# A nanobody against the small subunit of molybdopterin converting factor

The surface covered by this nanobody was a largely hydrophobic face of β-strands, bordered by loops bearing polar and basic side chains. It belongs to the target, the small subunit of a bacterial molybdopterin converting factor. All structures and binding outcomes described here were computed, and none was measured.

Target sequence: MIQISFFLYNVLADAVGARQIHKTVPEGTPLLEAIQKLASEYPGAFQTLLLPNGDLSNYLKVFVNGRLVGQPDSRKILRDGDAIMLFPAVSGG

Starting nanobody sequence: QVQLVESGGGLVQAGGSLRLSCAASGSISKGYVMGWYRQAPGKQRELVAAIDSRGDAVYADSVKGRFTISRDNAKNTVYLQMNSLKPGDTAVYYCNLFNLRGGRVYQYWGQGTQVTVSS

Numbering runs sequentially along each chain and follows no antibody scheme. In the starting model, binder V33 in CDR1 and F98 in CDR3 lay against the strands, while CDR2 covered target K61, F63, R67 and L68. Each trial made one mutation in the template, meaning the best design up to that point.

## Trial 1: F98Y

Judged against the template, F98Y conferred diminished predicted binding. Binder F98 had rested on target Y9, M85 and F87, whereas the tyrosine variant could not be placed reliably. The added hydroxyl may have been awkward to bury on this mostly nonpolar patch.

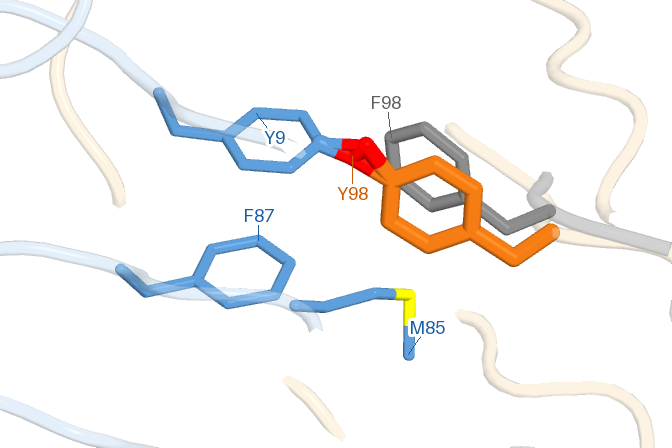
F98Y near target Y9, M85 and F87, with the old side chain in gray, the new one in orange and target residues in blue. These views use one predicted model apiece and draw its polar contacts as dashes; only those that persist from model to model count as bonds in the text.

## Trial 2: F98W

The F98W variant, set against the template, was a weaker binder in the prediction. Tryptophan kept the position aromatic, but no dependable binding mode emerged. Its larger ring system plausibly did not fit where phenylalanine had met target Y9, M85 and F87.

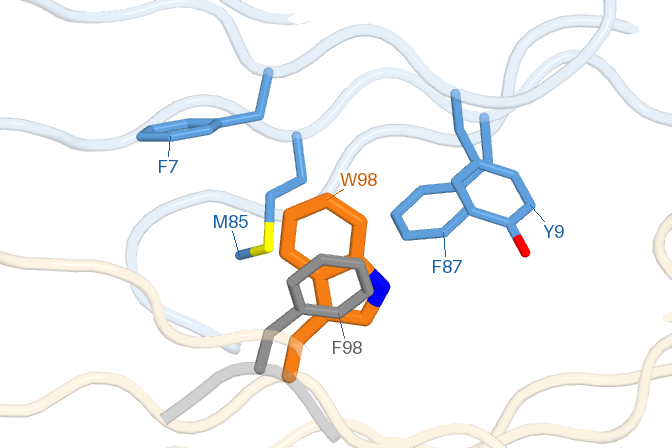
F98W beside target F7, Y9, M85 and F87.

## Trial 3: V33N

With V33N, modelled binding deteriorated relative to the template. The CDR1 valine had sat against target F63, G66 and M85, and the variant's placement was uncertain. An amide needs hydrogen-bond partners when buried, and this patch probably offered too few.

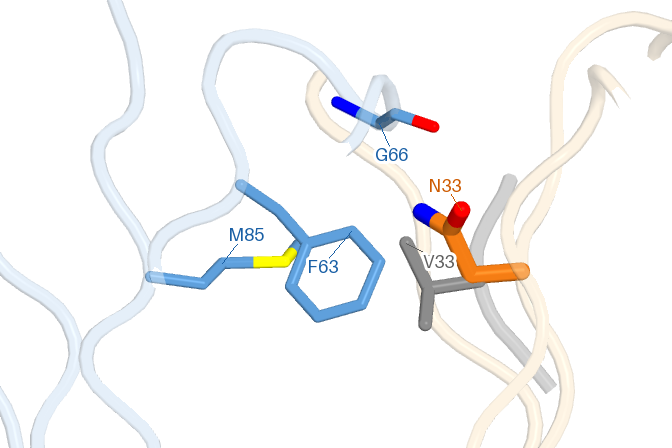
V33N laid onto the earlier design's pose, with target F63, G66 and M85.

## Trial 4: F98P

The predicted grip of the F98P variant on the target loosened. Proline removed the ring that had touched target Y9, M85 and F87, and no convincing complex resulted. Proline also constrains the backbone, so lost packing and a distorted CDR3 base were both possible causes.

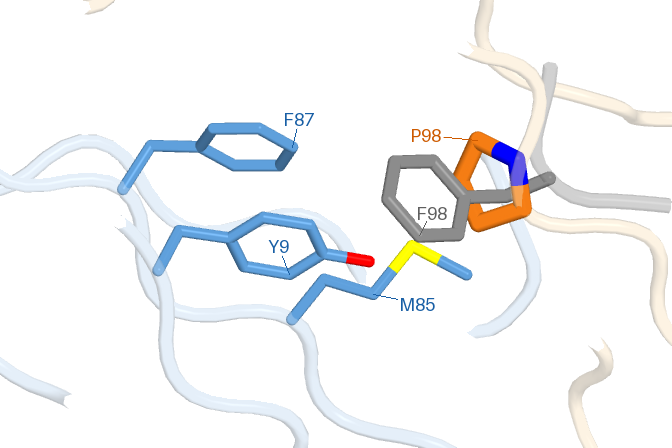
F98P with target Y9, M85 and F87.

## Trial 5: V58E

Against the template, V58E was predicted to leave the nanobody a poorer binder. This CDR2 valine had contacted target K61, F63 and L68, while the variant had no well-defined orientation. Glutamate can pair with lysine, but its length and charge probably suited the hydrophobic neighbors poorly.

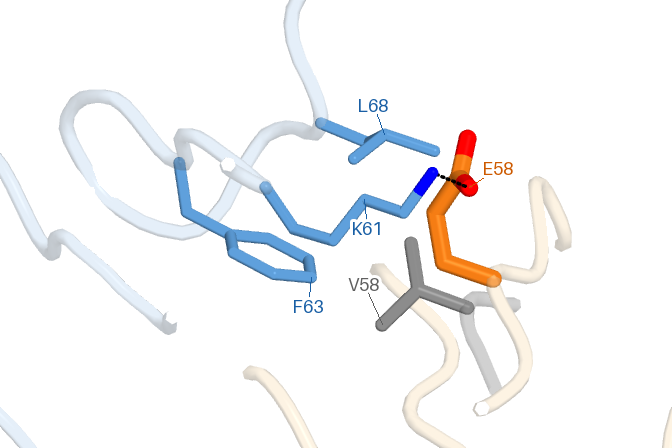
V58E among target K61, F63 and L68.

## Trial 6: R54E

Compared with the template, R54E conferred improved predicted binding. Binder R54 in CDR2 had leaned on target R67, bringing positive charges together. Glutamate kept the contact with the charge reversed. No salt bridge was evident, so relief of repulsion was the likeliest explanation. R54E was carried forward into the template.

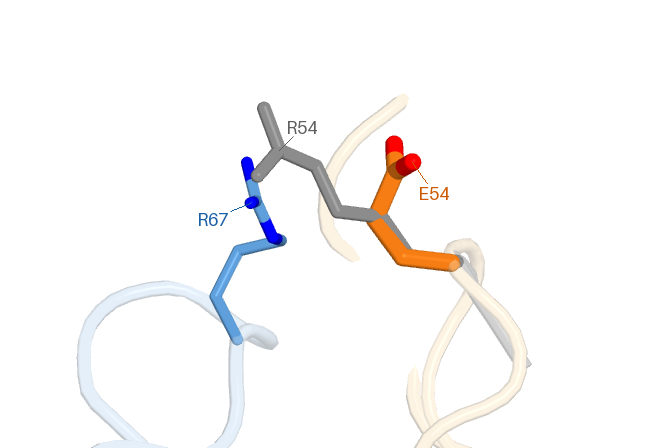
R54E next to target R67.

## Trial 7: F98Y

The F98Y variant, now made on the template containing E54, was computed to be a far weaker binder. Here binder F98 had lain on target F7 and M85, and tyrosine again gave no trustworthy arrangement. The charge reversal in CDR2 had evidently not made the hydroxyl acceptable.

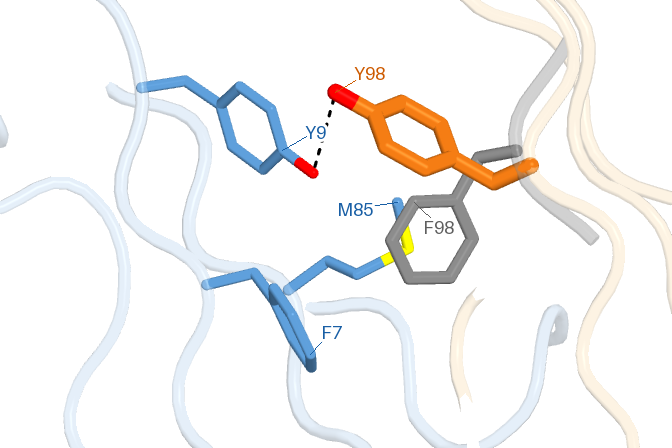
F98Y alongside target F7, Y9 and M85.

## Trial 8: S53T

With S53T, predicted binding remained about level with the template. The CDR2 serine had only grazed target G66 and R67, and threonine merely brushed R67, so the added methyl group probably had little to engage. Binder V58 gained a contact with target F87 without clear benefit. The template kept serine.

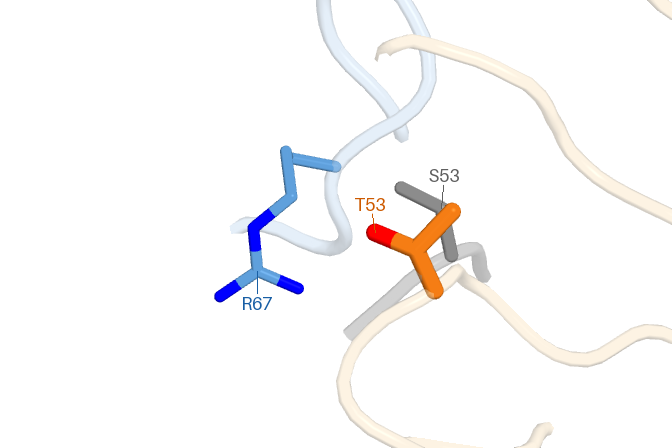
S53T near target R67.

## Trial 9: A50G

The modelled grip of the A50G variant loosened sharply. Binder A50 in CDR2 had made only faint contact with target F63 and F87, yet the glycine variant could not be positioned with confidence. Such light contact hardly explained the loss, although the methyl group may have filled a gap or steadied the backbone.

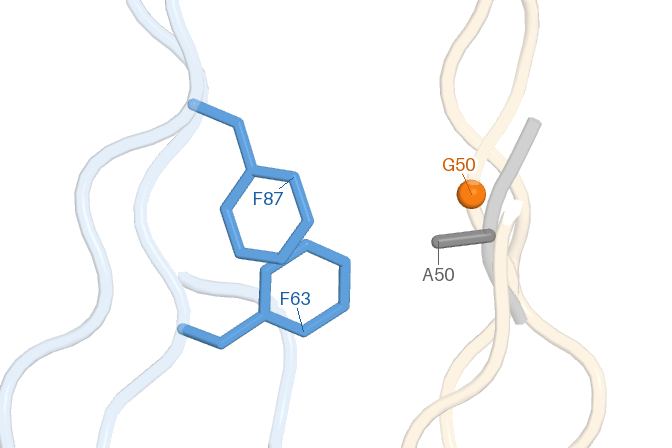
A50G facing target F63 and F87.

## Trial 10: V33F

Against the template, V33F was expected to make a poorer binder. Valine's fit against target F63, G66 and M85 gave way to an uncertain complex. Together with the asparagine result, this suggested that the site needed a side chain both nonpolar and compact.

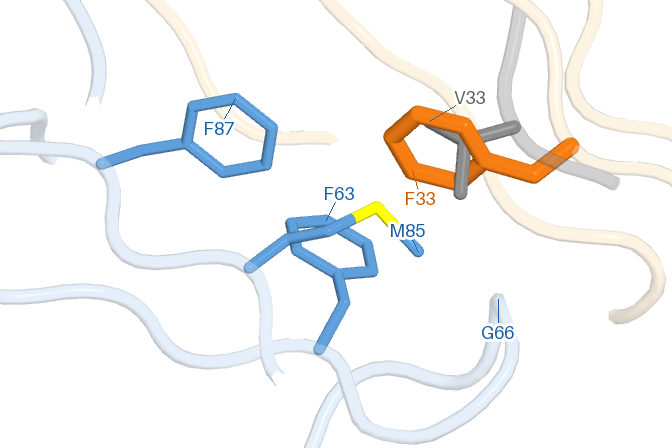
V33F with target F63, G66, M85 and F87.

## Trial 11: V58A

Judged against the template, V58A conferred greatly improved predicted binding. Valine had touched target K61, F63 and L68, whereas alanine lay against K61 and F87. Elsewhere, binder L47 gained contact with target Y9, and binder F98 with target A83. Trimming the side chain may have let the whole nanobody settle closer to the strands. V58A joined R54E in the template.

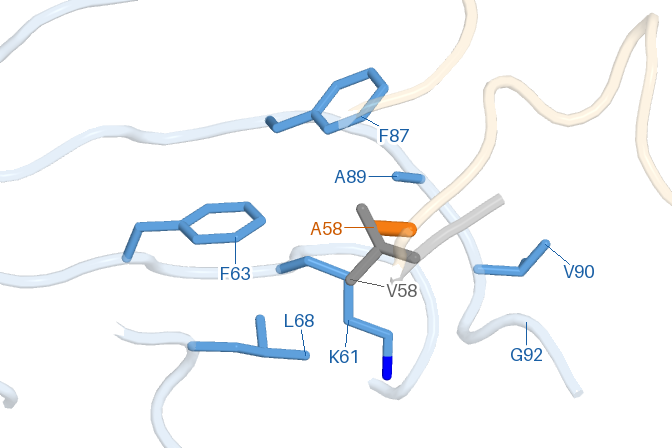
V58A amid target K61, F63, L68, F87, A89, V90 and G92.

## Trial 12: F98L

The F98L variant, set against the template, was a weaker binder in the model. Phenylalanine had spanned target F7, A83 and M85, but leucine reached only M85. Hydrophobicity alone appeared insufficient without the reach of the flat ring.

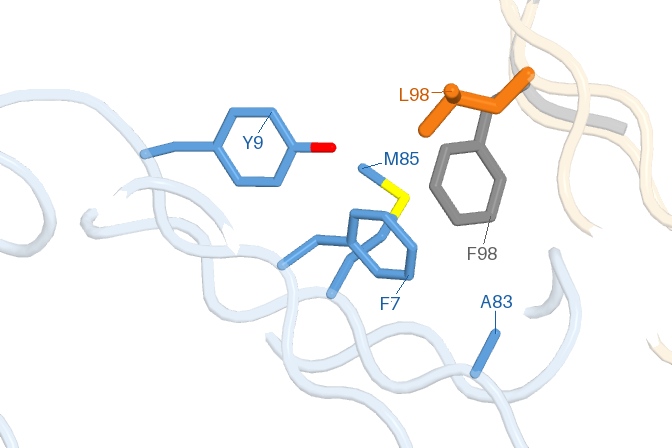
F98L beside target F7, Y9, A83 and M85.

## Trial 13: A58Q

With A58Q, computed binding deteriorated severely relative to the template. Alanine had fitted against target K61 and F87, and the glutamine variant found no reliable seat. As with glutamate earlier, a long polar side chain probably demanded more room than the site allowed.

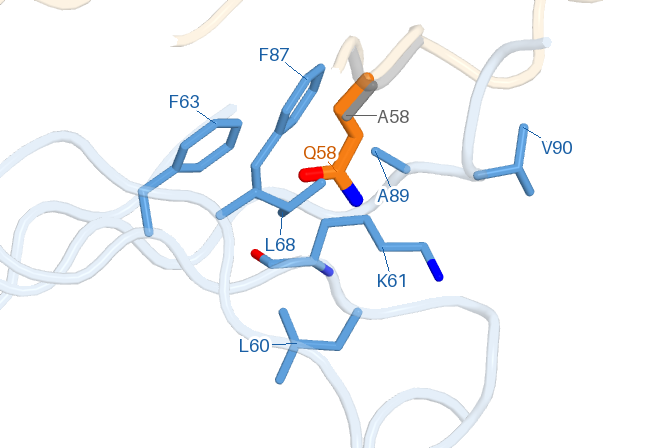
A58Q laid onto the earlier design's pose, with target residues including K61, F63, L68 and F87.

## Trial 14: G103S

The predicted grip of the G103S variant loosened greatly. Both glycine and serine at this CDR3 position only skimmed target G81, but binder F98 lost its contact with target A83. The local contacts did not account for the result. Glycine may have permitted a loop shape that serine disfavored.

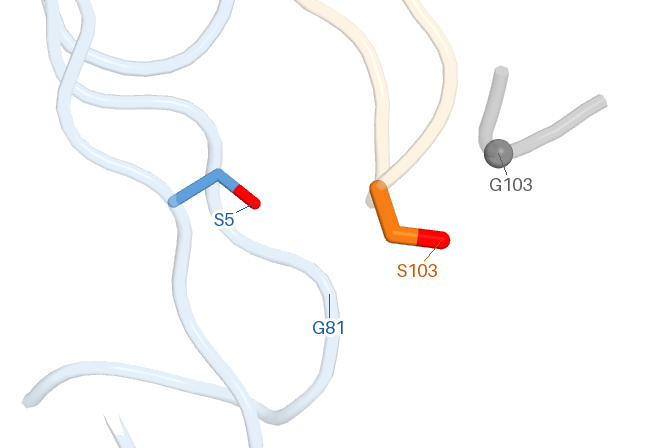
G103S near target S5 and G81, with the old binder laid onto the new pose.

## Trial 15: G31F

Against the template, G31F was predicted to yield a poorer binder. The CDR1 glycine had scarcely met target N65 and G66, while phenylalanine rested on target R67. Aromatic rings can pair well with arginine, but any gain here was perhaps outweighed by added bulk or lost backbone freedom.

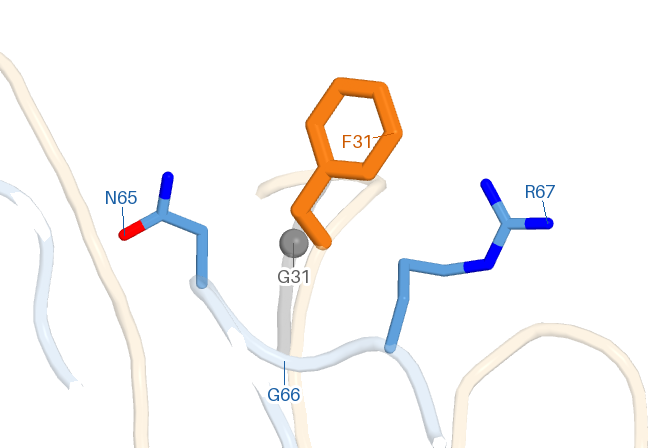
G31F by target N65, G66 and R67.

## Trial 16: A58T

Compared with the template, A58T conferred greatly diminished predicted binding. Threonine hydrogen-bonded to target K61 and touched L68 in place of F87, and the nanobody shifted. Binder F98 gained contact with target Y9 and F87, and binder L100 with target G66. However, binder V33 left target M85, and binder Y37 and L47 both left target Y9. Threonine is branched like valine, and it probably disturbed the close seating that alanine had allowed.

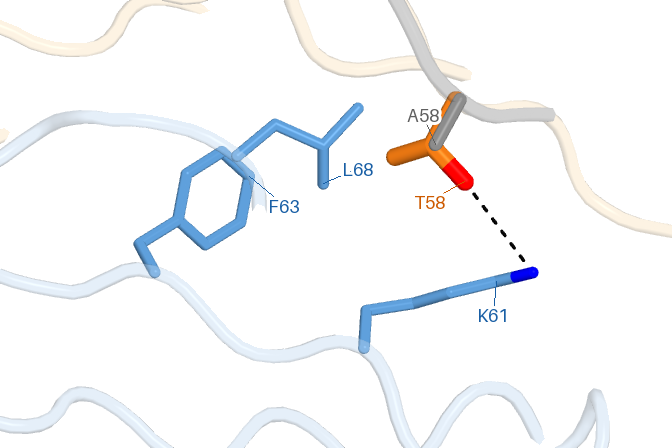
A58T with target K61, F63 and L68, the old binder laid onto the new pose.

## Trial 17: F98Y

The F98Y variant, set against the R54E/V58A template, was modelled as a far weaker binder. Tyrosine retained target F7 and M85, lost A83, and both touched and hydrogen-bonded to Y9. That bond apparently did not repay the cost of burying the hydroxyl and altering the ring's packing.

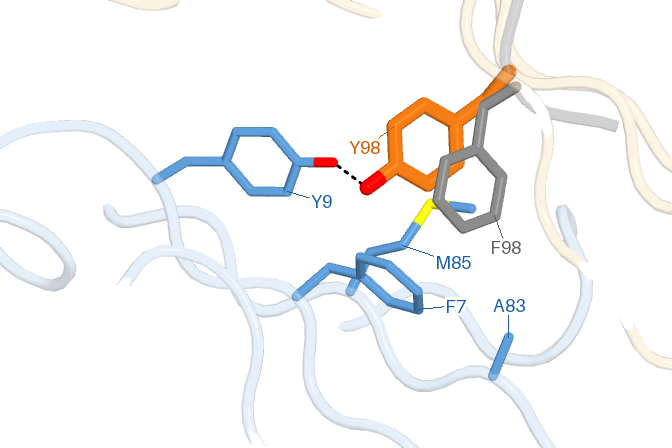
F98Y among target F7, Y9, A83 and M85.

## Trial 18: V33N

With V33N on the R54E/V58A template, predicted binding deteriorated steeply. Valine had still been nestled against target F63, G66 and M85, and asparagine again left the complex poorly defined. The gains in CDR2 did not seem to lessen the need for a nonpolar side chain here.

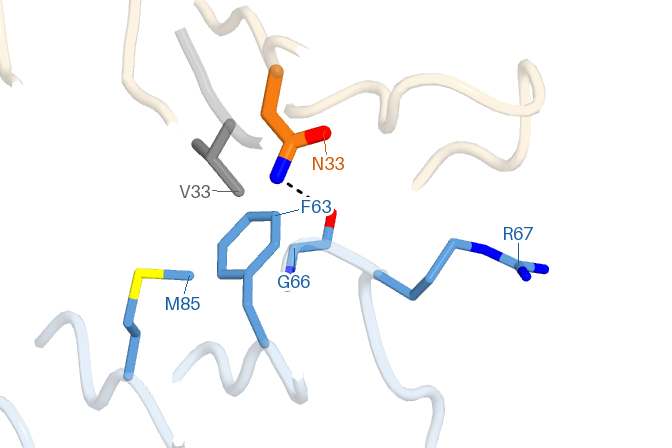
V33N beside target F63, G66, R67 and M85.

## Trial 19: D52I

Against the template, D52I was predicted to leave the nanobody a much poorer binder. Binder D52 in CDR2 had lain against target F63 and R67 and hydrogen-bonded to the backbone of target L68. The isoleucine variant had no credible placement, probably because its side chain could supply neither that bond nor a negative charge near the arginine.

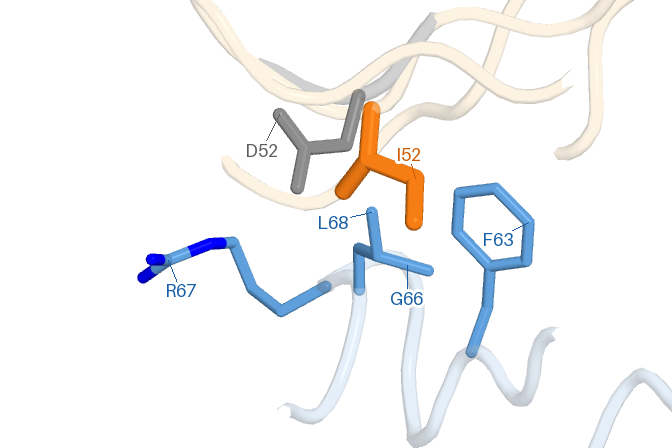
D52I laid onto the earlier design's pose, with target F63, G66, R67 and L68.

## The resulting design and what the target favors

The best design overall was R54E/V58A, predicted to bind far better than the starting nanobody.

Final nanobody sequence: QVQLVESGGGLVQAGGSLRLSCAASGSISKGYVMGWYRQAPGKQRELVAAIDSEGDAAYADSVKGRFTISRDNAKNTVYLQMNSLKPGDTAVYYCNLFNLRGGRVYQYWGQGTQVTVSS

Its interface was modelled with confidence and extended beyond the CDRs. Binder framework residues Y37 and L47 met target Y9, and L47 also touched target F87 and hydrogen-bonded through its backbone to target N10. Along the target's C-terminal tail, binder A57 and Y59 formed backbone hydrogen bonds with target G92 and V90, respectively, while binder K64 bonded to the backbone of target S91.

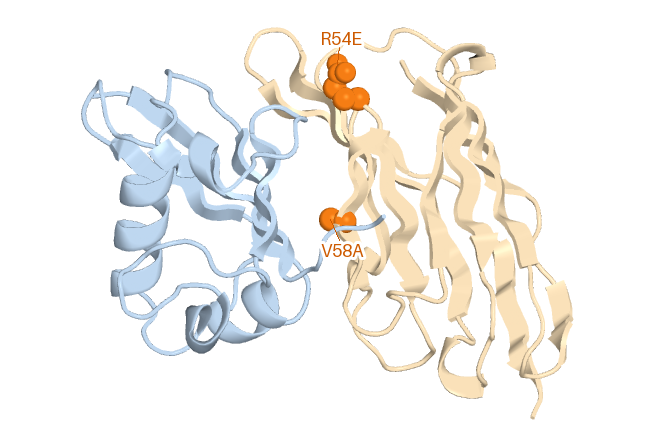
The whole final complex, with the target in pale blue, the binder in pale orange and the R54E/V58A side chains as orange spheres.

On the target's strands, the predictions favored closely fitted nonpolar side chains. Binder position 33 did best with compact valine against target F63 and M85. Position 98 did best with phenylalanine across target F7, A83 and M85, ahead of tyrosine, tryptophan, leucine and proline. Near target F87, alanine was preferred at binder positions 50 and 58: glycine fared worse at the former, and every larger residue tried fared worse at the latter.

Around target R67, the predictions favored acidic binder residues, with aspartate at 52 bonding to the target backbone and glutamate replacing arginine at 54. They also favored keeping the binder's glycines at 31 and 103, although each was challenged only once, while position 53 accepted serine or threonine. The features they disfavored were positive charge beside target R67, polarity or extra bulk on the hydrophobic face, and new hydrogen bonds gained at the expense of existing packing.